User: What surface of flagellin N-methylase does this 89-residue minibinder cover?

Target: MRYLPTSEEIAEASERRNAFVAAIPAGVSRAEDDMPNVVRTMNVSARSRLQRIYQVADVLSRVREPFVACRKGCAACCHMNVSITSLEAERLAKASGRRSEALSTTVRHIPEEFSGTPCPFLDRKGVCSIYQDRPLACRKHASFFTTDIACRPPAMHQIEVPMLRFGGLDEAFFALSGEKWPIVSADIRDFFPKLCRR

Starting binder: SRRSRIRVGTGYRNGGYTDDEVRRELREFSEKYPDDEEFQEVLEEVEESFEEGSLSALAKLMDLGSEAAREALSFLLDVFFNNGFYFFR

The two are predicted to dock like this:
Amino acid sequence: MRYLPTSEEIAEASERRNAFVAAIPAGVSRAEDDMPNVVRTMNVSARSRLQRIYQVADVLSRVREPFVACRKGCAACCHMNVSITSLEAERLAKASGRRSEALSTTVRHIPEEFSGTPCPFLDRKGVCSIYQDRPLACRKHASFFTTDIACRPPAMHQIEVPMLRFGGLDEAFFALSGEKWPIVSADIRDFFPKLCRR
Amino acid sequence: SRRSRIRVGTGYRNGGYTDDEVRRELREFSEKYPDDEEFQEVLEEVEESFEEGSLSALAKLMDLGSEAAREALSFLLDVFFNNGFYFFR
């Protein structure tokens, strides 16, 4: 198996990323752009507003499907750092029946720290057991390559690849998370260490 | 859309950033918007921040609302949510 993409493959991935952006319906792009305002003004629970962020993320993910290698059942991204907030950990605890660690402060990790370490919710068949409740990071994750080559060592550490940032989703998520100060962010394994032995 | 918050760029797939990567990206933002003095001031705060100060700087970027601030905020929120934020050495 080849370990690094060629420069031609990187250029083709860039073209696919650009094609995805061009394919986003104007209404979906506008919904993403308006998400910070929606989150600030909706008179419902934080959990319901998080769901609204996830709904828009999922619409974007559906538009993105023709342009990306990974979908449900692809586990490459489940073997890297997965940053979540305490609000997301609460959702995961409820969805899975597992107890979340109560963190009072953000925990920083170096980028390589969980390289090759499976997510605590990845089952033995390589399927995410909480797919419908995936954190925002997992919903945003995309590889515009035709395989998962860029999502595995060594490429994931050694080369820069075409990416997107969803500024509307991120700003909305920051605003929602900041309603309970301080904002606590950590790796999913900090909140759910049971599958990772100490 | 002309006012989309969706940004294209490059980065590593590992979900995190090294301090050198963050400094490089911040330098590139600074060079792209050299005449935006308010933006330059907030970028300096990001570089001087401990973790709690970094959250204040992110809030300031959100309040600025300029194109420069939106681009930098998009990147820095990604750093925060993946790394807990950039620390000065």
């Amino acid at each position: 198996m080849r370990y690094l993409p060629t420069s031609e493959e990187i250029a083709e991935a860039s073209e696919r990323r650009n094609a995805f952006v061009a394919a986003i319906p104007a209404g979906v792009s506008r919904a993403e752009d308006d998400m910070p305002n929606v989150v600030r003004t909706m008179n419902v629970s934080a959990r319901s507003r998080l769901q609204r962020i996830y709904q828009v993320a999922d619409v974007l993910s559906r538009v993105r499907e023709p342009f990306v290698a990974c979908r449900k059942g692809c586990a490459a991204c489940c073997h890297m750092n997965v940053s979540i907030t305490s609000l997301e950990a609460e959702r995961l605890a409820k969805a899975s029946g597992r107890r979340s660690e109560a963190l009072s402060t953000t925990v920083r990790h170096i980028p390589e720290e969980f390289s090759g370490t499976p997510c605590p919710f990845l089952d033995r068949k390589g399927v995410c057991s909480i797919y419908q409740d995936r954190p925002l990071a997992c919903r945003k994750h995309a590889s515009f390559f035709t395989t998962d080559i860029a999502c595995r060592p060594p490429a994931m550490h050694q080369i820069e690849v075409p990416m997107l940032r969803f500024g509307g989703l991120d700003e909305a998520f920051f605003a929602l998370s900041g309603e309970k100060w301080p904002i606590v962010s950590a790796d999913i394994r900090d909140f759910f260490p049971k599958l990772c032995r100490r | 859309s002309r006012r989309s918050r969706i940004r294209v760029g490059t980065g590593y797939r590992n979900g995190g950033y090294t301090d050198d990567e963050v400094r490089r990206e911040l330098r590139e933002f600074s060079e792209k918007y050299p005449d935006d003095e308010e933006f330059q001031e907030v970028l300096e705060e990001v570089e001087e921040s401990f973790e709690e100060g970094s959250l204040s700087a992110l809030a300031k970027l959100m309040d600025l609302g300029s194109e420069a601030a939106r681009e930098a905020l998009s990147f820095l929120l990604d750093v925060f949510f993946n790394n807990g934020f950039y620390f000065f050495r």

Advisor: The binder's first strand pairs with the target strand running from V161 to R165, and the following loop reaches target residues M156 to E160. Its third and fourth helices cover target E171, F174, W181 and I183. All structures and binding effects here are inferred by computation, not observed.

User: What do Y to R at position 12 and N to G at position 14 do to the binder?

Advisor: The design is predicted to bind better and becomes the running best, keeping both mutations. In the binder's loop, R12 lies against target H157, Q158 and E160 as tyrosine did, but adds a salt bridge to E160. G14 trades packing on target M156 for a backbone hydrogen bond with it. Either could contribute.

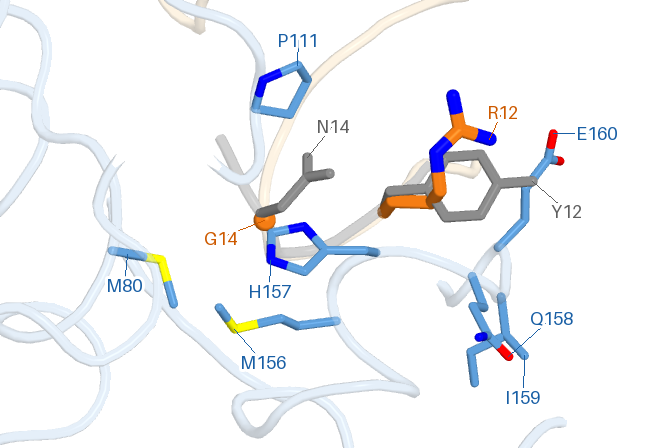
Y to R at position 12 and N to G at position 14 near target M156 to E160, with old side chains gray, new ones orange and target residues blue. Only one of the repeated predictions is pictured each time, with dashes for its possible hydrogen bonds; only those that persist from model to model count as bonds in the text.

User: And D to G at position 78?

Advisor: That brings a large predicted loss against the running best. D78, in the fourth helix, rests against target R165, whereas glycine only grazes target D170. Removing an acid beside an arginine probably hurts, and glycine may also loosen the helix.

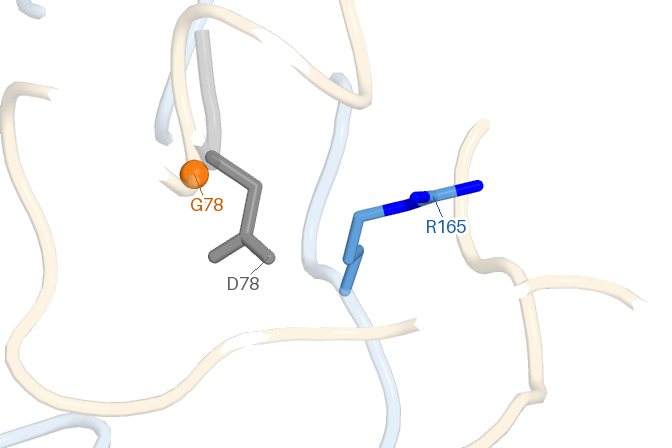
D to G at position 78, beside target R165.

User: What about T to L at position 10, R to Q at position 13 and G to W at position 16?

Advisor: Computed binding goes down sharply. Leucine in the binder's strand cannot make threonine's hydrogen bond to target E160. Q13 retains arginine's hydrogen bond to the target's A142 backbone, while W16 reaches target M163. Binder I6 and V8 also lose contacts, suggesting a disturbed strand, though no single mutation can be blamed.

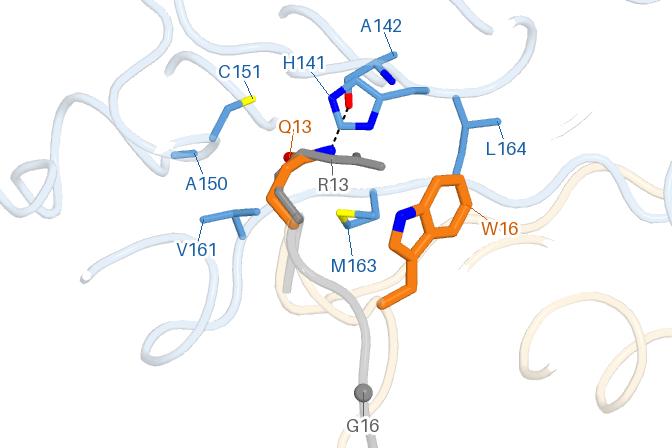
R to Q at position 13 and G to W at position 16, near target A142, C151 and M163.

User: How do G to A at position 11 and F to S at position 88 fare?

Advisor: The pair is computed to be unfavorable. A11 preserves the backbone pairing with target V161 and adds contact with M163, which binder R13 loses. In the binder's tail, serine gives up phenylalanine's faint touch on target R108. These small shifts leave the cause unclear.

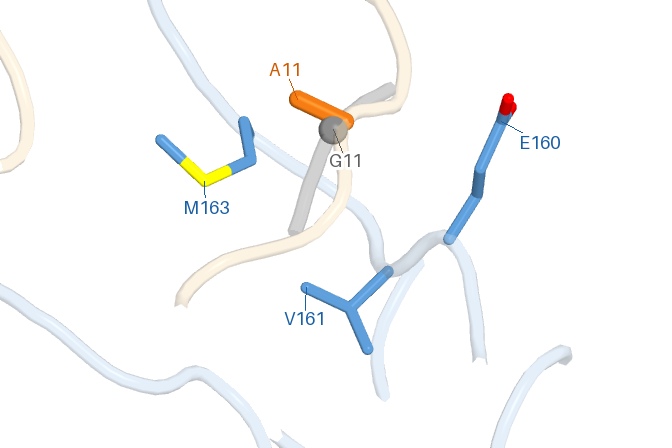
G to A at position 11, near target E160, V161 and M163.

User: What happens with R to L at position 12?

Advisor: This design is predicted to bind worse. Leucine covers target H157 through E160 but cannot form the salt bridge. Since the starting tyrosine also offers packing without charge, the positive charge beside E160 appears to be what counts.

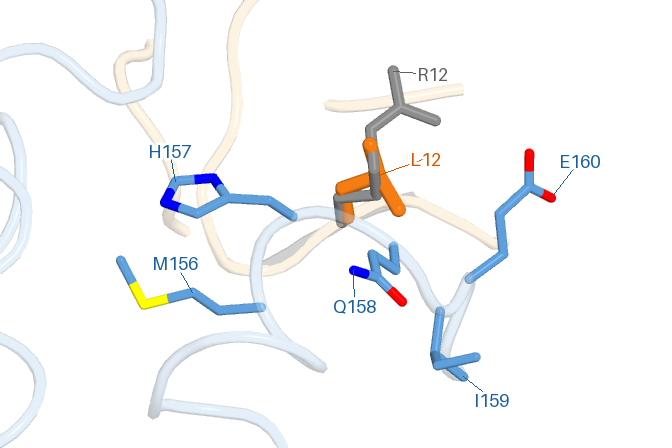
R to L at position 12, along target M156 to E160.

User: Take G to A at position 11, L to A at position 58 and Y to F at position 86.

Advisor: Together they are predicted to diminish binding. A11 again touches target M163. In the third helix, alanine loses leucine's contact with target F174, and in the tail, F86 gives up tyrosine's contacts with target H109 and I110. Less buried surface is a plausible cause.

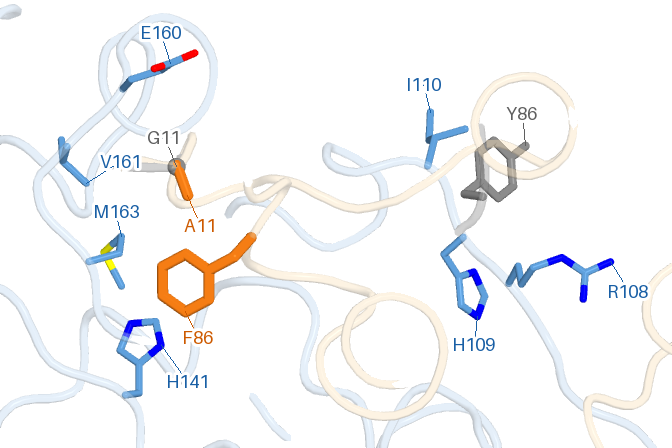
G to A at position 11 and Y to F at position 86, with target V161, M163, H109 and I110.

User: And L to P at position 73 with F to A at position 85?

Advisor: The result is a predicted loss. Proline drops leucine's contact with target E171 and, lacking a backbone NH, may strain the fourth helix. In the tail, A85 exchanges the ring's packing on target R108 for a backbone hydrogen bond with H109.

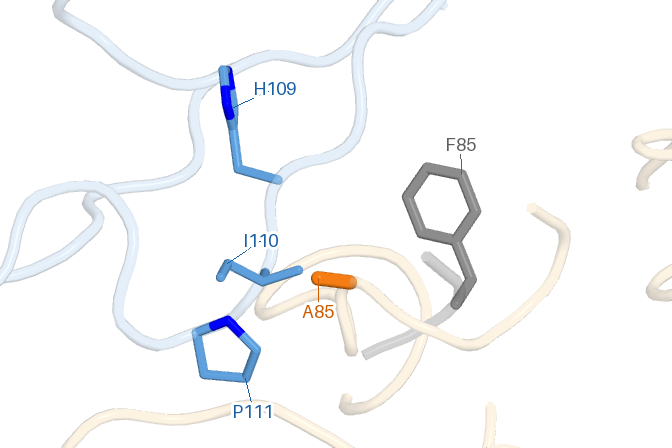
F to A at position 85 near target H109, I110 and P111, with the old binder laid onto the new pose.

User: What comes of S to T at position 4, R to K at position 5 and G to L at position 53?

Advisor: The design is predicted to bind far worse. Just before the binder's strand, R5 forms salt bridges with target D33 and E171. Lysine keeps only the E171 bridge and loses contact with target P36, so arginine's broader charged group may matter. T4, like serine, skims target S29 and D33, and L53 finds no lasting partner, though it could disturb the third helix.

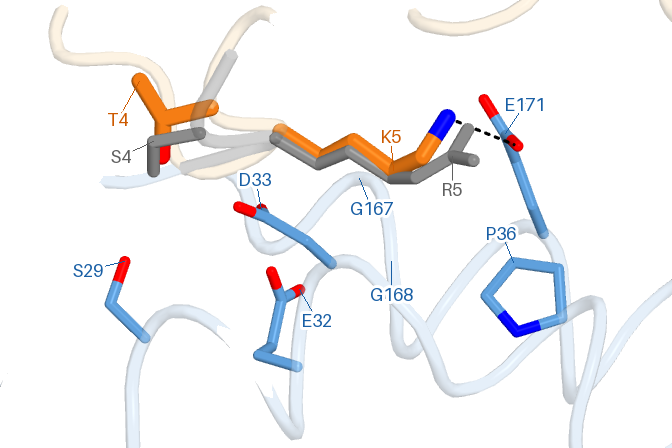
R to K at position 5 and S to T at position 4, near target S29, D33, P36 and E171.

User: What about R to F at position 12, G to F at position 14 and G to M at position 16?

Advisor: Computed binding goes down. F12 forfeits the salt bridge to target E160. F14 meets target M80, H141 and C151 instead of hydrogen bonding to M156, and M16 settles on target P111. Binder R13 loses its hold on target A150, C151 and M163, so the added bulk seems to displace existing contacts.

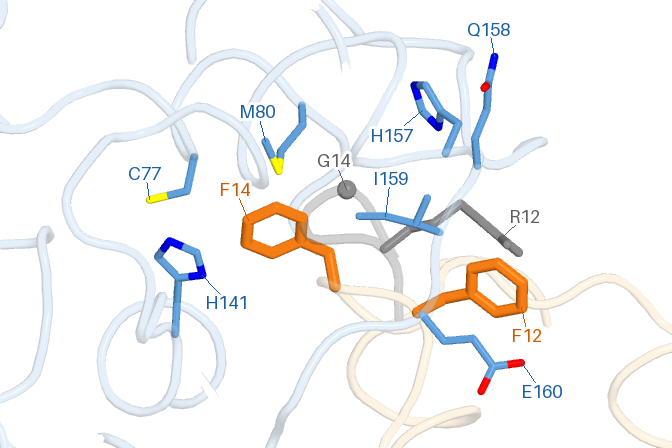
G to F at position 14 and R to F at position 12 near target M80, H141 and E160, with the old binder laid onto the new pose.

User: And L to Q at position 55?

Advisor: It is predicted to boost binding, and this design becomes the running best. Leucine, in the third helix, leans on target W181. Glutamine keeps that contact, adds I183 and hydrogen bonds to the I183 backbone. Its amide probably suits a patch where greasy side chains border an available backbone group.

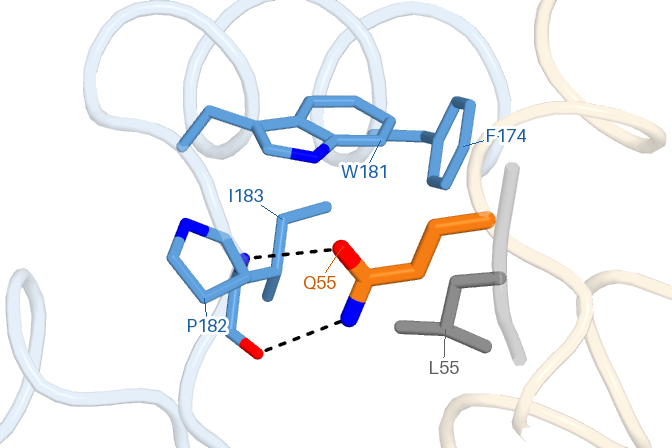
L to Q at position 55, near target F174, W181 and I183.

User: How about R to M at position 13, E to D at position 71 and Y to F at position 86?

Advisor: This is a predicted gain, and all three mutations enter the running best. M13 gives up the hydrogen bond to target A142 but nestles among H141, S143, A150, C151, M156, V161 and M163. That largely nonpolar pocket plausibly prefers an uncharged, flexible chain, although the mutation is not isolated. Position 71 has no stable target contact before or after, and F86 loses target I110 and P111. Binder D78 also gains a salt bridge with target R165.

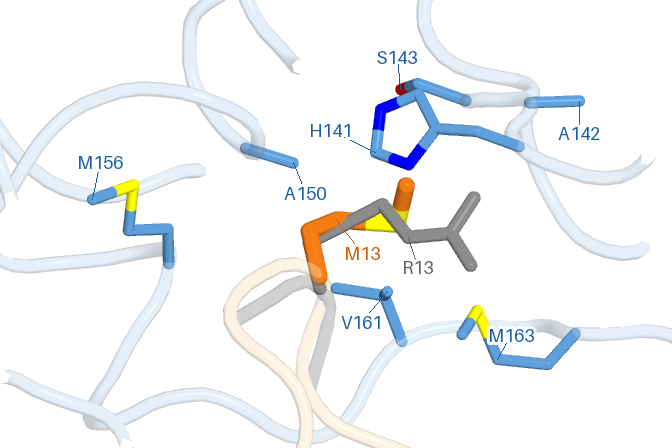
R to M at position 13, among target H141, A150, M156 and M163.

User: What do Y to E at position 17, L to P at position 73 and F to Y at position 88 do?

Advisor: They are computed to be strongly unfavorable. Binder position 17 merely swaps one glancing contact for another, target R165 for P111. Proline again loses target E171, and Y88 sits on target M163 instead of R108. Binder R12 also loses its salt bridge, suggesting a wider rearrangement.

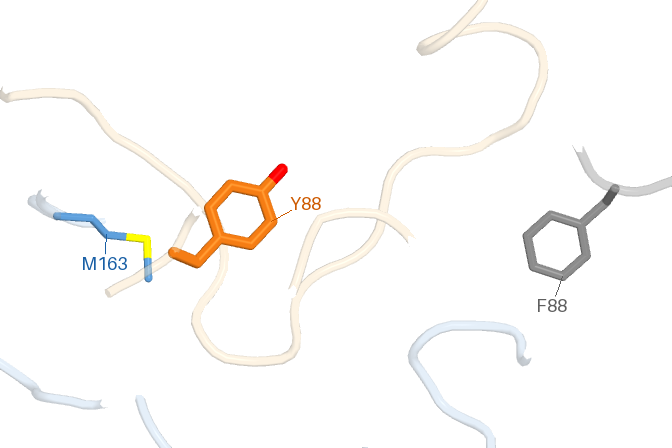
F to Y at position 88 beside target M163, with the old binder laid onto the new pose.

User: And S to G at position 74 with D to F at position 78?

Advisor: Computed binding falls steeply. G74, like serine, only brushes target R165. F78 lies against target M163 and R165, but aspartate's salt bridge to R165 is gone, as is binder R12's to E160. With both glycine and phenylalanine at 78 appearing in large predicted losses, the acid looks important.

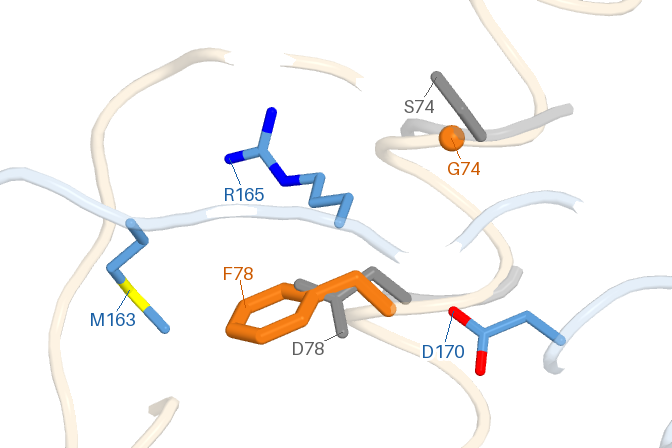
D to F at position 78 and S to G at position 74, near target M163, R165 and D170.

User: What about R to Y at position 24, F to M at position 75 and F to R at position 80?

Advisor: The design is predicted to bind worse. Y24, in the first helix, loses a marginal contact with target E160, while M75, in the fourth, sits closer against target R165. R80 hydrogen bonds to target T106, S185 and the I183 backbone, but abandons phenylalanine's packing on F174 and I183. The new bonds may not repay that lost hydrophobic contact.

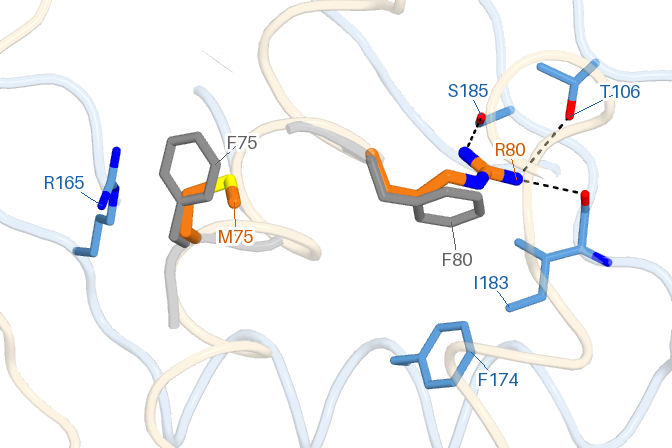
F to R at position 80 and F to M at position 75, near target T106, R165, F174, I183 and S185.

User: How do L to A at position 58 and F to K at position 87 fare?

Advisor: They give a large predicted loss. A58 still reaches target F174 here, though with a smaller side chain. K87 loses the tail's backbone hydrogen bond to target R108, perhaps through repulsion between positive charges. Binder R12's salt bridge disappears too. The local changes do not clearly explain so large a drop.

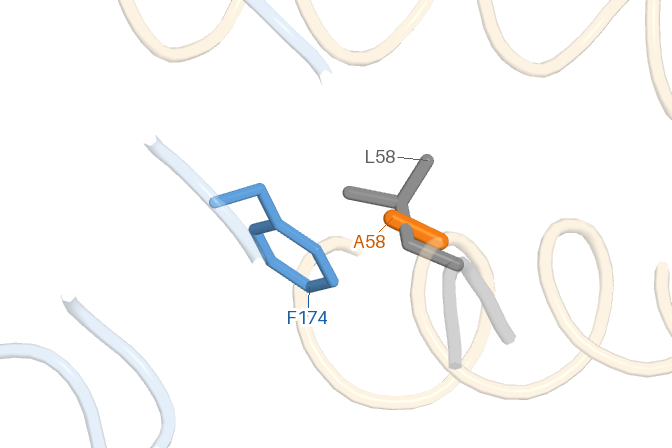
L to A at position 58, beside target F174.

User: Take Q to Y at position 55, S to N at position 74 and F to R at position 81.

Advisor: These mutations are predicted to diminish binding. Y55 retains target W181 but loses the hydrogen bond to I183, and N74 rests on target R165. R81 leaves the aromatic target residues F173 and F174 for L136, A137, D170 and the like-charged K140, probably a poor exchange.

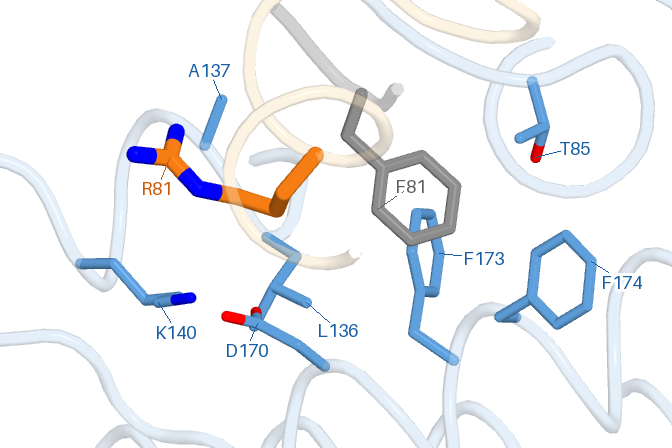
F to R at position 81, near target K140, D170, F173 and F174.

User: What does G to A at position 11 do alone?

Advisor: Computed binding is about unchanged, so the running best keeps glycine. The backbone pairing with target V161 holds, and the methyl group touches M163. This suggests that the accompanying mutations drove the earlier predicted losses with A11, though the surrounding sequence differs.

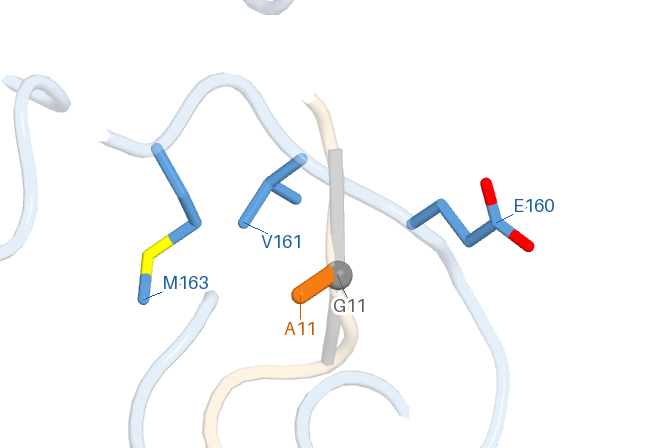
G to A at position 11, beside target E160, V161 and M163.

User: And G to A at position 11 with R to E at position 89?

Advisor: Predicted binding stays about level, and neither mutation is kept. A11 still pairs with target V161. At the binder's tip, arginine has no steady partner and glutamate only grazes target R108, so reversing the charge seems to matter little.

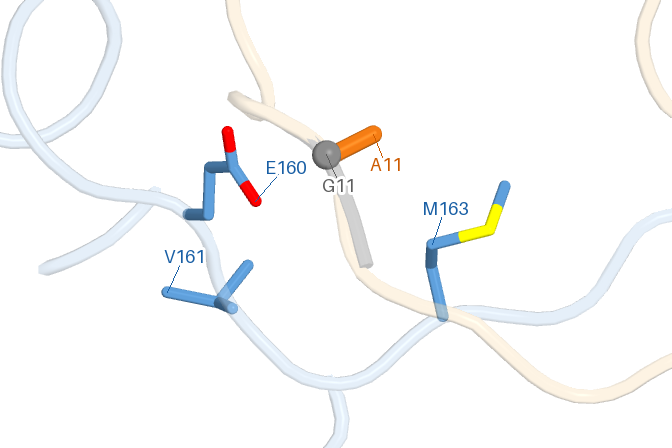
G to A at position 11, with target E160, V161 and M163.

User: Which design is best overall?

Advisor: The one carrying R12, M13, G14, Q55, D71 and F86. It is predicted to bind far better than the start, with a confidently modelled interface.

Final binder: SRRSRIRVGTGRMGGGYTDDEVRRELREFSEKYPDDEEFQEVLEEVEESFEEGSQSALAKLMDLGSEAARDALSFLLDVFFNNGFFFFR

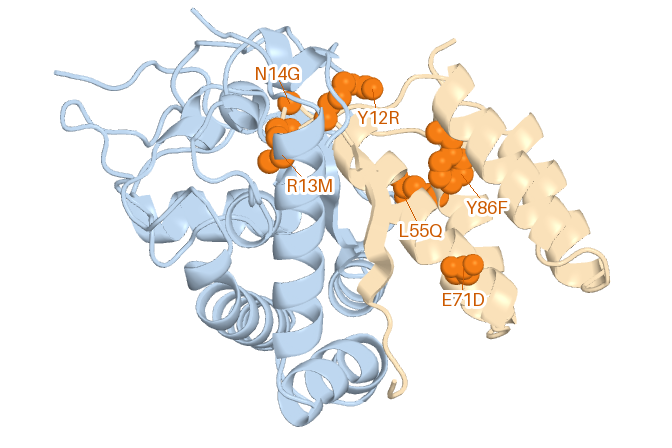
The final complex, with the target pale blue, the binder pale orange and side chains that differ from the start as orange spheres.

User: What does this target want from a binder?

Advisor: The predictions favor a strand paired with target V161 to R165, supported by complementary charges: binder R12 at target E160, D78 at R165, and R5 between D33 and E171. They also favor glutamine at 55, which combines packing with a hydrogen bond to target I183. Single mutations support positions 12, 55 and 78, while the rest is inferred from combinations.

Methionine at 13 appears to suit the pocket around target M156 and M163, with glycine at 14 beside it. Binder L58, F80 and F81 supply hydrophobic cover around target F174, and the tail's phenylalanines hold near target R108. Position 11 accepts glycine or alanine.

The predictions argue against removing those salt bridges, crowding positions 14 and 16, putting proline or glycine in the fourth helix, and replacing the rings at 80, 81 or 87 with positive charges.